# Editing a minibinder against Na(+)-translocating NADH-quinone reductase subunit F

The target is Na(+)-translocating NADH-quinone reductase subunit F from an unclassified Gilvibacter, possibly a single domain of it.

Target sequence: MSNRLDSALNTLYQGFYGGNLHPEDACRCAVGTLTGGWSAWKHFSDFHGSESLNYVGKVHEGLGRRYAGYLPSELLHIEAAFLSGCGYQLPLDHKSARPEDPQDTQVIYNGLLAAIGELCRLDGVPDLVPHTKTLERIFAERQLQTA

Starting binder sequence: SKEELKYEGHLIIHEFLPEFMELKSEGEVKSKKAFRAVPEFIFNAVNEIKNGDGLTAKELRNRKEEFFKKHNLSDKVKKLIEEKVEQLVAVIER

The two are predicted to dock like this:
Amino acid sequence: MSNRLDSALNTLYQGFYGGNLHPEDACRCAVGTLTGGWSAWKHFSDFHGSESLNYVGKVHEGLGRRYAGYLPSELLHIEAAFLSGCGYQLPLDHKSARPEDPQDTQVIYNGLLAAIGELCRLDGVPDLVPHTKTLERIFAERQLQTA
Amino acid sequence: SKEELKYEGHLIIHEFLPEFMELKSEGEVKSKKAFRAVPEFIFNAVNEIKNGDGLTAKELRNRKEEFFKKHNLSDKVKKLIEEKVEQLVAVIER
Repeated sequence: MSNRLDSALNTLYQGFYGGNLHPEDACRCAVGTLTGGWSAWKHFSDFHGSESLNYVGKVHEGLGRRYAGYLPSELLHIEAAFLSGCGYQLPLDHKSARPEDPQDTQVIYNGLLAAIGELCRLDGVPDLVPHTKTLERIFAERQLQTA
Repeated sequence: SKEELKYEGHLIIHEFLPEFMELKSEGEVKSKKAFRAVPEFIFNAVNEIKNGDGLTAKELRNRKEEFFKKHNLSDKVKKLIEEKVEQLVAVIER
């Protein structure tokens, strides 16, 4: 298991059970939590929950800059996974579907599971973690059903 | 090895969380204090083992008993914690 994956999992677990995750606050969403509340991270895209880098984000990525061990594009995918798991329809805008209670523990837990799945996918870890088959099976079934 | 310990630690956490959330949805975890403290107990034990901090089986079992005295936990929640503690002890004693 890579150091970035181990650290990211530990940080998200703490954010979850500590009650500190907030999907509608970029500094407290999955990536904001991973980066220690770093507000400048939101400048890599034009809006919260975007899957596309803006010009600034593309410059950082082209320079190979990593935050919490992840490239700017990887951060966007992690955040999008978390938001989708919470029940947001992406891209986020004023008309997008959203969970009724964004801070409900079950909503945040579903987001956490999706973010963990994306973190594992980025590192290829699921093939090396056989005892997490229940979570992997749940994620795989959701992906097949939504595809 | 350190990589195997990290791997096994995360396996135990990933098995713990779904079971704990199910108990919460069934009303077995009623306070915010218990909701935060139970995962913190498991997570801290996992981290000590992963980091090679010298956590012993005896110390972990004693911490569990002290944790049970400090928190008013249902029998189902206690059983889940006991299962995870014994999984962690098996990792320690290997």

All structures and outcomes here are computed predictions, and no binding has been measured.

## Variant 1

Problem: E3N replaces an acid early in the binder's first helix with a shorter, neutral amide. How does predicted binding respond?

Solution: It is unchanged. Binder Glu3 hydrogen-bonds to the backbone of target Met1, whereas Asn3 only grazes that residue. The bond appears dispensable, and the starting design remains the parent.

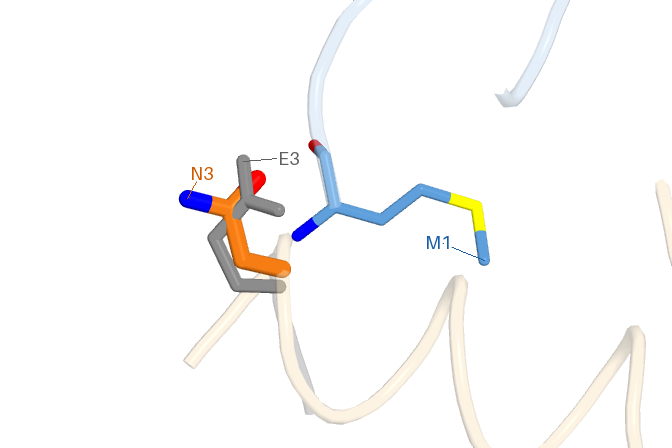
E3N beside target Met1, with the old binder laid onto the new pose, the old side chain in gray, the new one in orange and the target in blue. The close-ups each come from a single predicted structure, whose polar contacts are dashed; a bond that most other predictions lack is treated as absent in the text.

## Variant 2

Problem: What happens when H14Q exchanges a ring in the first helix for a flexible amide?

Solution: Predicted binding is improved. Binder His14 hydrogen-bonds to target Tyr13 and rests against Ile116 and Thr132. Gln14 keeps the bond but lies against target Leu128 instead. Its flexibility may let it satisfy the tyrosine while fitting its nonpolar neighbours more comfortably. This variant becomes the parent.

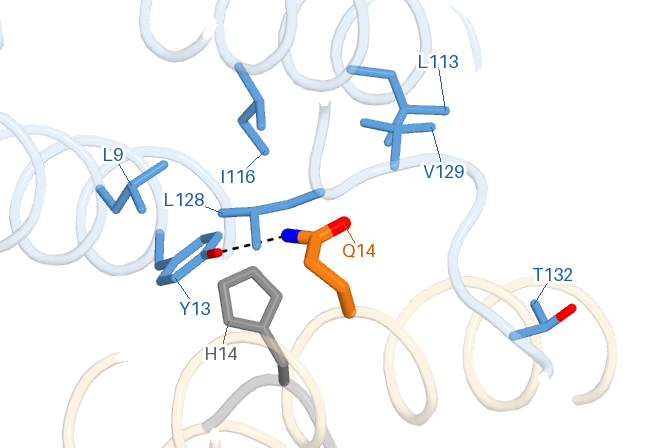
H14Q among target residues including Tyr13, Ile116, Leu128 and Thr132.

## Variant 3

Problem: P18D puts aspartate in place of a proline within the first helix. What is the effect?

Solution: The edit improves predicted binding. In the parent, binder Pro18 only brushes target Tyr109 and Thr132. Asp18 hydrogen-bonds to Tyr109 through both side chain and backbone. Elsewhere, binder Tyr7 gains packing and a hydrogen bond to the backbone at target Pro126, and binder His10 meets target Leu128.

A carboxylate is a good partner for a tyrosine hydroxyl, and removing proline may also let the helix settle differently. The edit is carried forward.

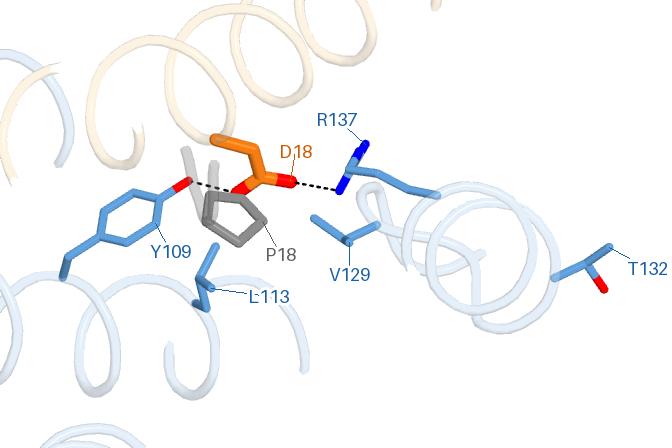
P18D with nearby target residues, including Tyr109 and Thr132.

## Variant 4

Problem: How does the design fare with I13F, which brings an aromatic ring into the first helix?

Solution: Predicted binding is improved. Binder Ile13 packs against target Tyr13, while Phe13 reaches both Tyr13 and Tyr17. Binder Leu11 also gains contact with target His131, and binder Leu17 with target Phe16, although binder Glu3 loses its bond to target Met1. The broader ring probably covers this aromatic patch better. The new parent carries H14Q+P18D+I13F.

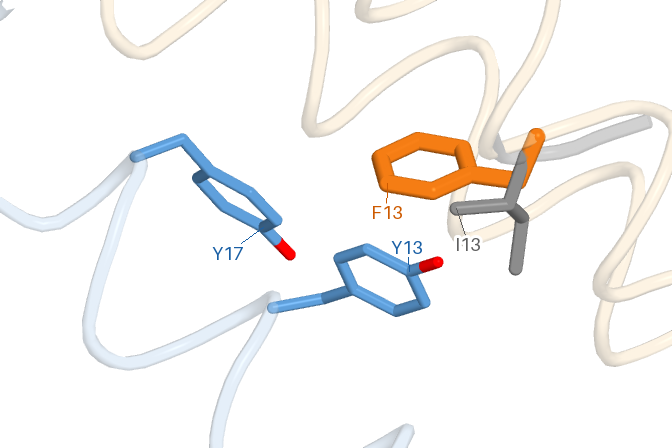
I13F next to target Tyr13 and Tyr17.

## Variant 5

Problem: L11V shortens a nonpolar side chain in the first helix. Does this matter?

Solution: Predicted binding stays about the same. Binder Leu11 lies against target Leu128, His131 and Thr132, but Val11 barely reaches Leu128. Binder Glu15 also loses its contact with target Thr132. This packing seems to contribute little, and the parent is kept.

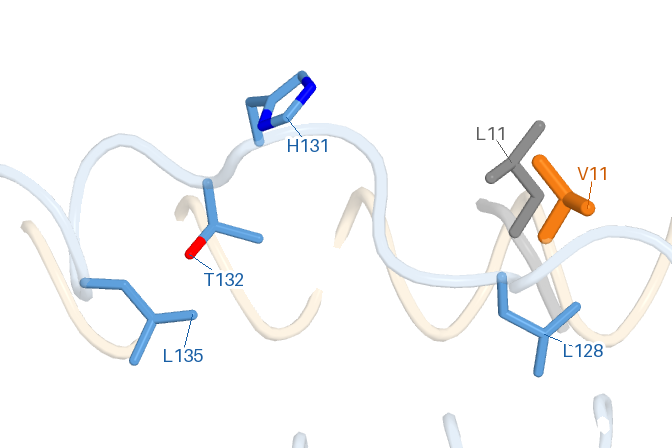
L11V near target Leu128, His131, Thr132 and Leu135.

## Variant 6

Problem: In the binder's second helix, R36L trades a positive charge for a nonpolar group. What follows?

Solution: Predicted binding is unchanged. Binder Arg36 rests on target Gly18, whereas Leu36 rests on neighbouring Tyr17. Binder Leu11 loses touch with target His131, and binder Glu15 with target Thr132. The parent's arginine forms no salt bridge with the target, which may explain why its charge is not missed. The edit is set aside.

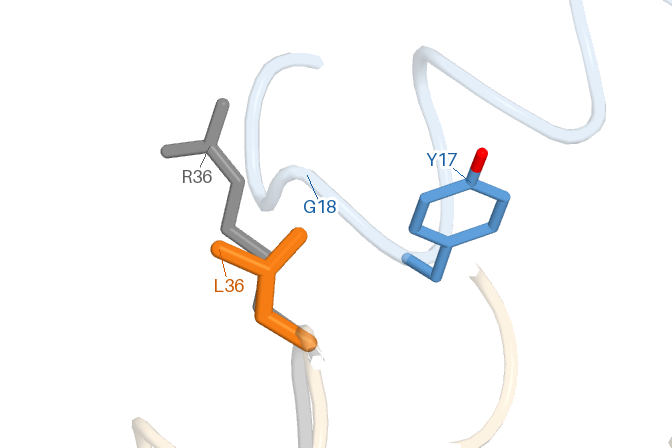
R36L beside target Tyr17 and Gly18.

## Variant 7

Problem: What comes of M21A, which trims a long side chain in the first helix to a methyl group?

Solution: Predicted binding is reduced. Binder Met21 nestles among target Phe16, Thr105, Gln106 and Tyr109, of which Ala21 retains only Tyr109. Binder Lys24 also leaves target Thr105, and binder Glu15 leaves target Thr132. Methionine can bend to fill an irregular space, and alanine probably leaves that space underfilled. The parent keeps Met21.

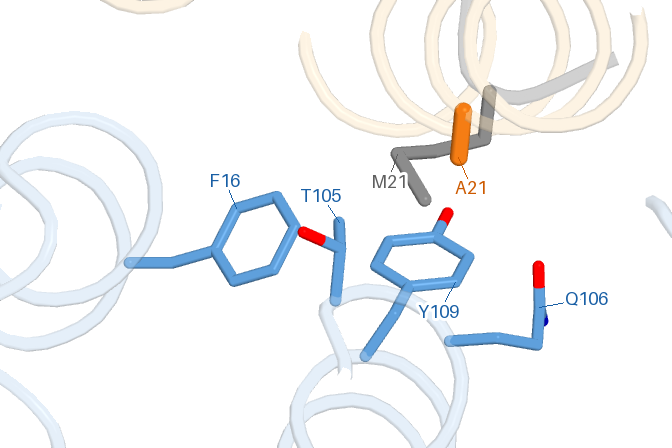
M21A with target Phe16, Thr105, Gln106 and Tyr109.

## Variant 8

Problem: K6V swaps a lysine in the first helix for a short, branched side chain. How does the prediction respond?

Solution: There is no clear change in predicted binding. Binder Lys6 packs against target Met1 and Asp6 and forms a salt bridge with the latter. Val6 preserves the packing without the bridge, while the binder's Leu11 and Glu15 lose contact with target His131 and Thr132, respectively. The bridge may be worth little because water competes for such charges. The parent stands.

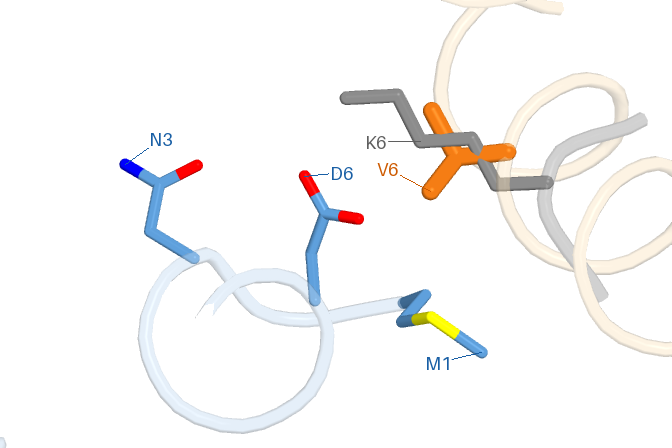
K6V near target Met1, Asn3 and Asp6.

## Variant 9

Problem: H10R places a long, positively charged side chain in the first helix. What is the result?

Solution: The edit reduces predicted binding. Binder His10 packs against target Met1, Leu9 and Leu128 and hydrogen-bonds to Asp6. Arg10 keeps that packing, forms a salt bridge with target Asp6, and hydrogen-bonds to the Asp6 backbone and to target Asn10. However, binder Lys6 loses its contact with target Met1 and its bridge to Asp6, and binder Leu11 parts from target His131.

These contacts do not readily explain the decline, since Variant 8 tolerates losing the same bridge. Arginine may be too bulky or too costly to bury here. His10 stays.

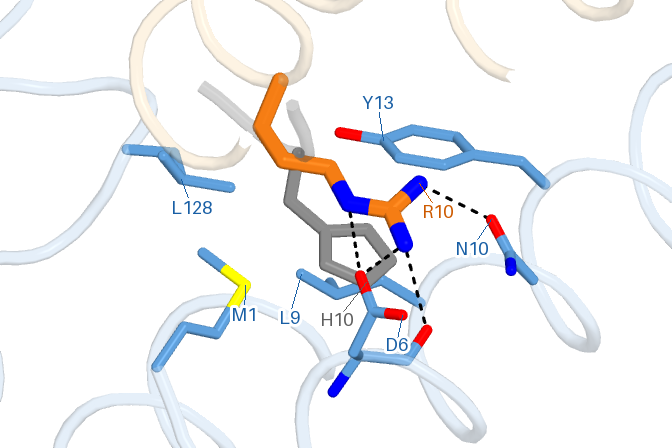
H10R among target residues including Met1, Asp6, Leu9, Asn10 and Leu128.

## Variant 10

Problem: What does R36A do by removing most of a side chain in the second helix?

Solution: It leaves predicted binding unchanged. Binder Arg36 touches target Gly18, while Ala36 makes only glancing contact with Tyr17. Binder Glu15 again loses target Thr132. Together with R36L, this suggests that position 36 needs neither charge nor bulk. The parent is retained.

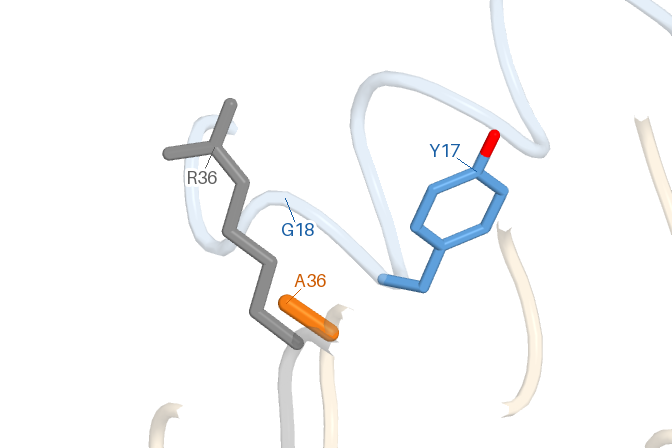
R36A beside target Tyr17 and Gly18.

## Variant 11

Problem: L11R turns a nonpolar position in the first helix into a charged one. How does this variant compare?

Solution: Predicted binding is about level with the parent's. Where binder Leu11 contacts target Leu128, His131 and Thr132, Arg11 only skims Leu128. Binder Tyr7 gains a hydrogen bond to the backbone of target Asp127, and binder Glu15 loses target Thr132. Since valine is also tolerated, position 11 appears permissive. The edit is not kept.

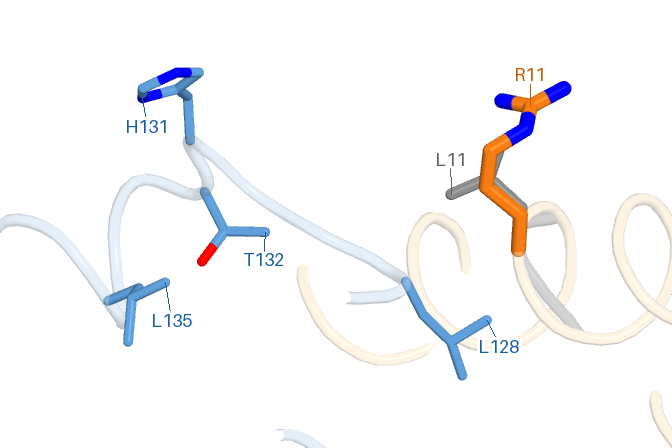
L11R near target Leu128, His131, Thr132 and Leu135.

## Variant 12

Problem: What is the effect of L17K, which substitutes lysine for another leucine in the first helix?

Solution: Predicted binding is greatly reduced. Binder Leu17 sits among target Tyr13, Phe16 and Tyr109. With Lys17, the complex cannot be placed reliably, so no new contacts can be trusted. A likely cause is the cost of burying a charge in an aromatic pocket that suits leucine. The parent keeps Leu17.

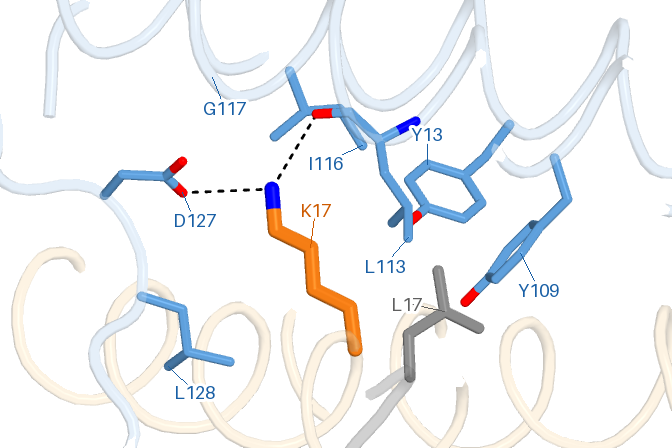
L17K with target residues including Tyr13, Tyr109, Leu113 and Ile116.

## Variant 13

Problem: E15K reverses a charge on the first helix. What happens?

Solution: Predicted binding is unchanged. Binder Glu15 leans on target Thr132, but Lys15 finds no consistent partner, and binder Leu11 loses target His131. The glutamate's contact seems marginal, as it also vanishes in several other variants without penalty. The parent remains.

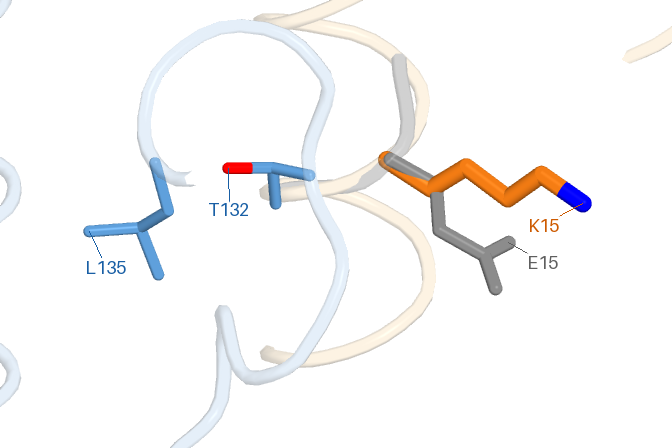
E15K near target Thr132 and Leu135.

## Variant 14

Problem: E40D shortens an acidic side chain in the second helix. Does predicted binding shift?

Solution: It stays about the same. Binder Glu40 packs against target Tyr17, and Asp40 does so too while adding a hydrogen bond to it. The new bond may merely replace one with water. The parent keeps Glu40.

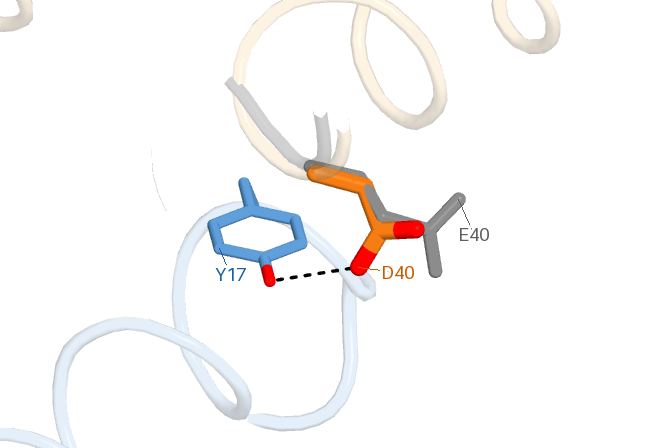
E40D next to target Tyr17.

## Variant 15

Problem: How does the binder respond when E15A replaces an acid in the first helix with alanine?

Solution: The edit leaves predicted binding essentially unchanged. Ala15 lacks the contact that binder Glu15 makes with target Thr132 and has no steady replacement, while binder Leu11 again loses target His131. With lysine also accepted, charge at position 15 seems unimportant. The parent is kept.

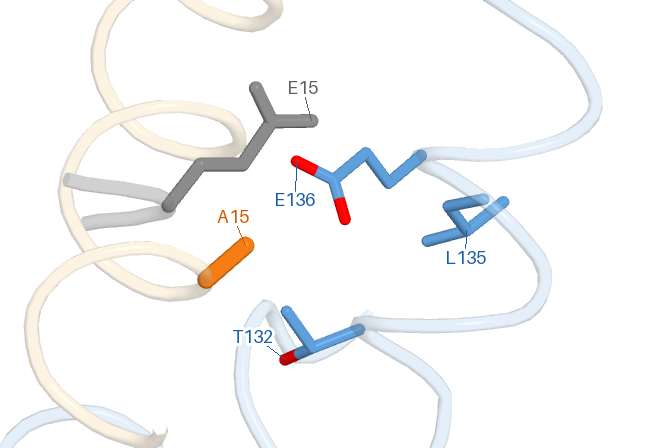
E15A near target Thr132, Leu135 and Glu136.

## The resulting design and what the target favors

The best design carries I13F+H14Q+P18D. Its predicted binding is greatly improved over the start, and its interface is modelled with confidence.

Final binder sequence: SKEELKYEGHLIFQEFLDEFMELKSEGEVKSKKAFRAVPEFIFNAVNEIKNGDGLTAKELRNRKEEFFKKHNLSDKVKKLIEEKVEQLVAVIER

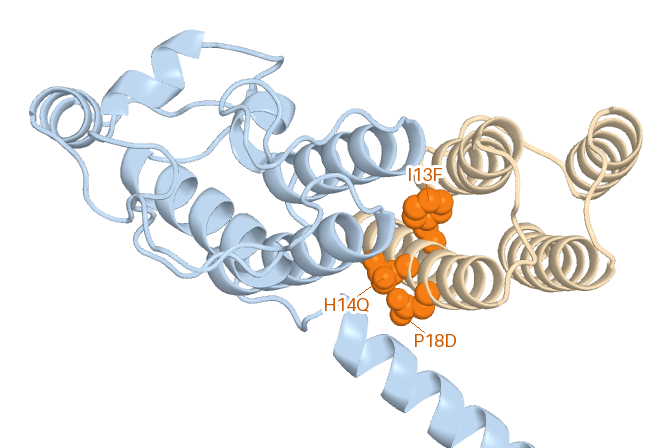
The whole final complex, with the target in pale blue, the binder in pale orange and the side chains that differ from the start as orange spheres.

The predictions favor close nonpolar packing on the target's Tyr13, Phe16, Tyr17 and Tyr109. In the binder, that means an aromatic ring at position 13, a hydrophobic side chain such as leucine at 17, and a long one such as methionine at 21. Binder Phe35, Pro39 and Phe43 also cover this patch, although their importance is untested.

The modelled interface also favors well-placed polar partners for the tyrosines: binder Gln14 hydrogen-bonds to target Tyr13 and Tyr109, and binder Asp18 to Tyr109. At binder position 10, beside target Asp6 and Leu9, compact histidine is preferred to arginine.

Binder positions 3, 6, 11, 15, 36 and 40 tolerate the edits tried, so an extra contact there need not improve predicted binding. The predictions argue against lysine at 17 above all, and also against shrinking Met21 to alanine or putting arginine at 10.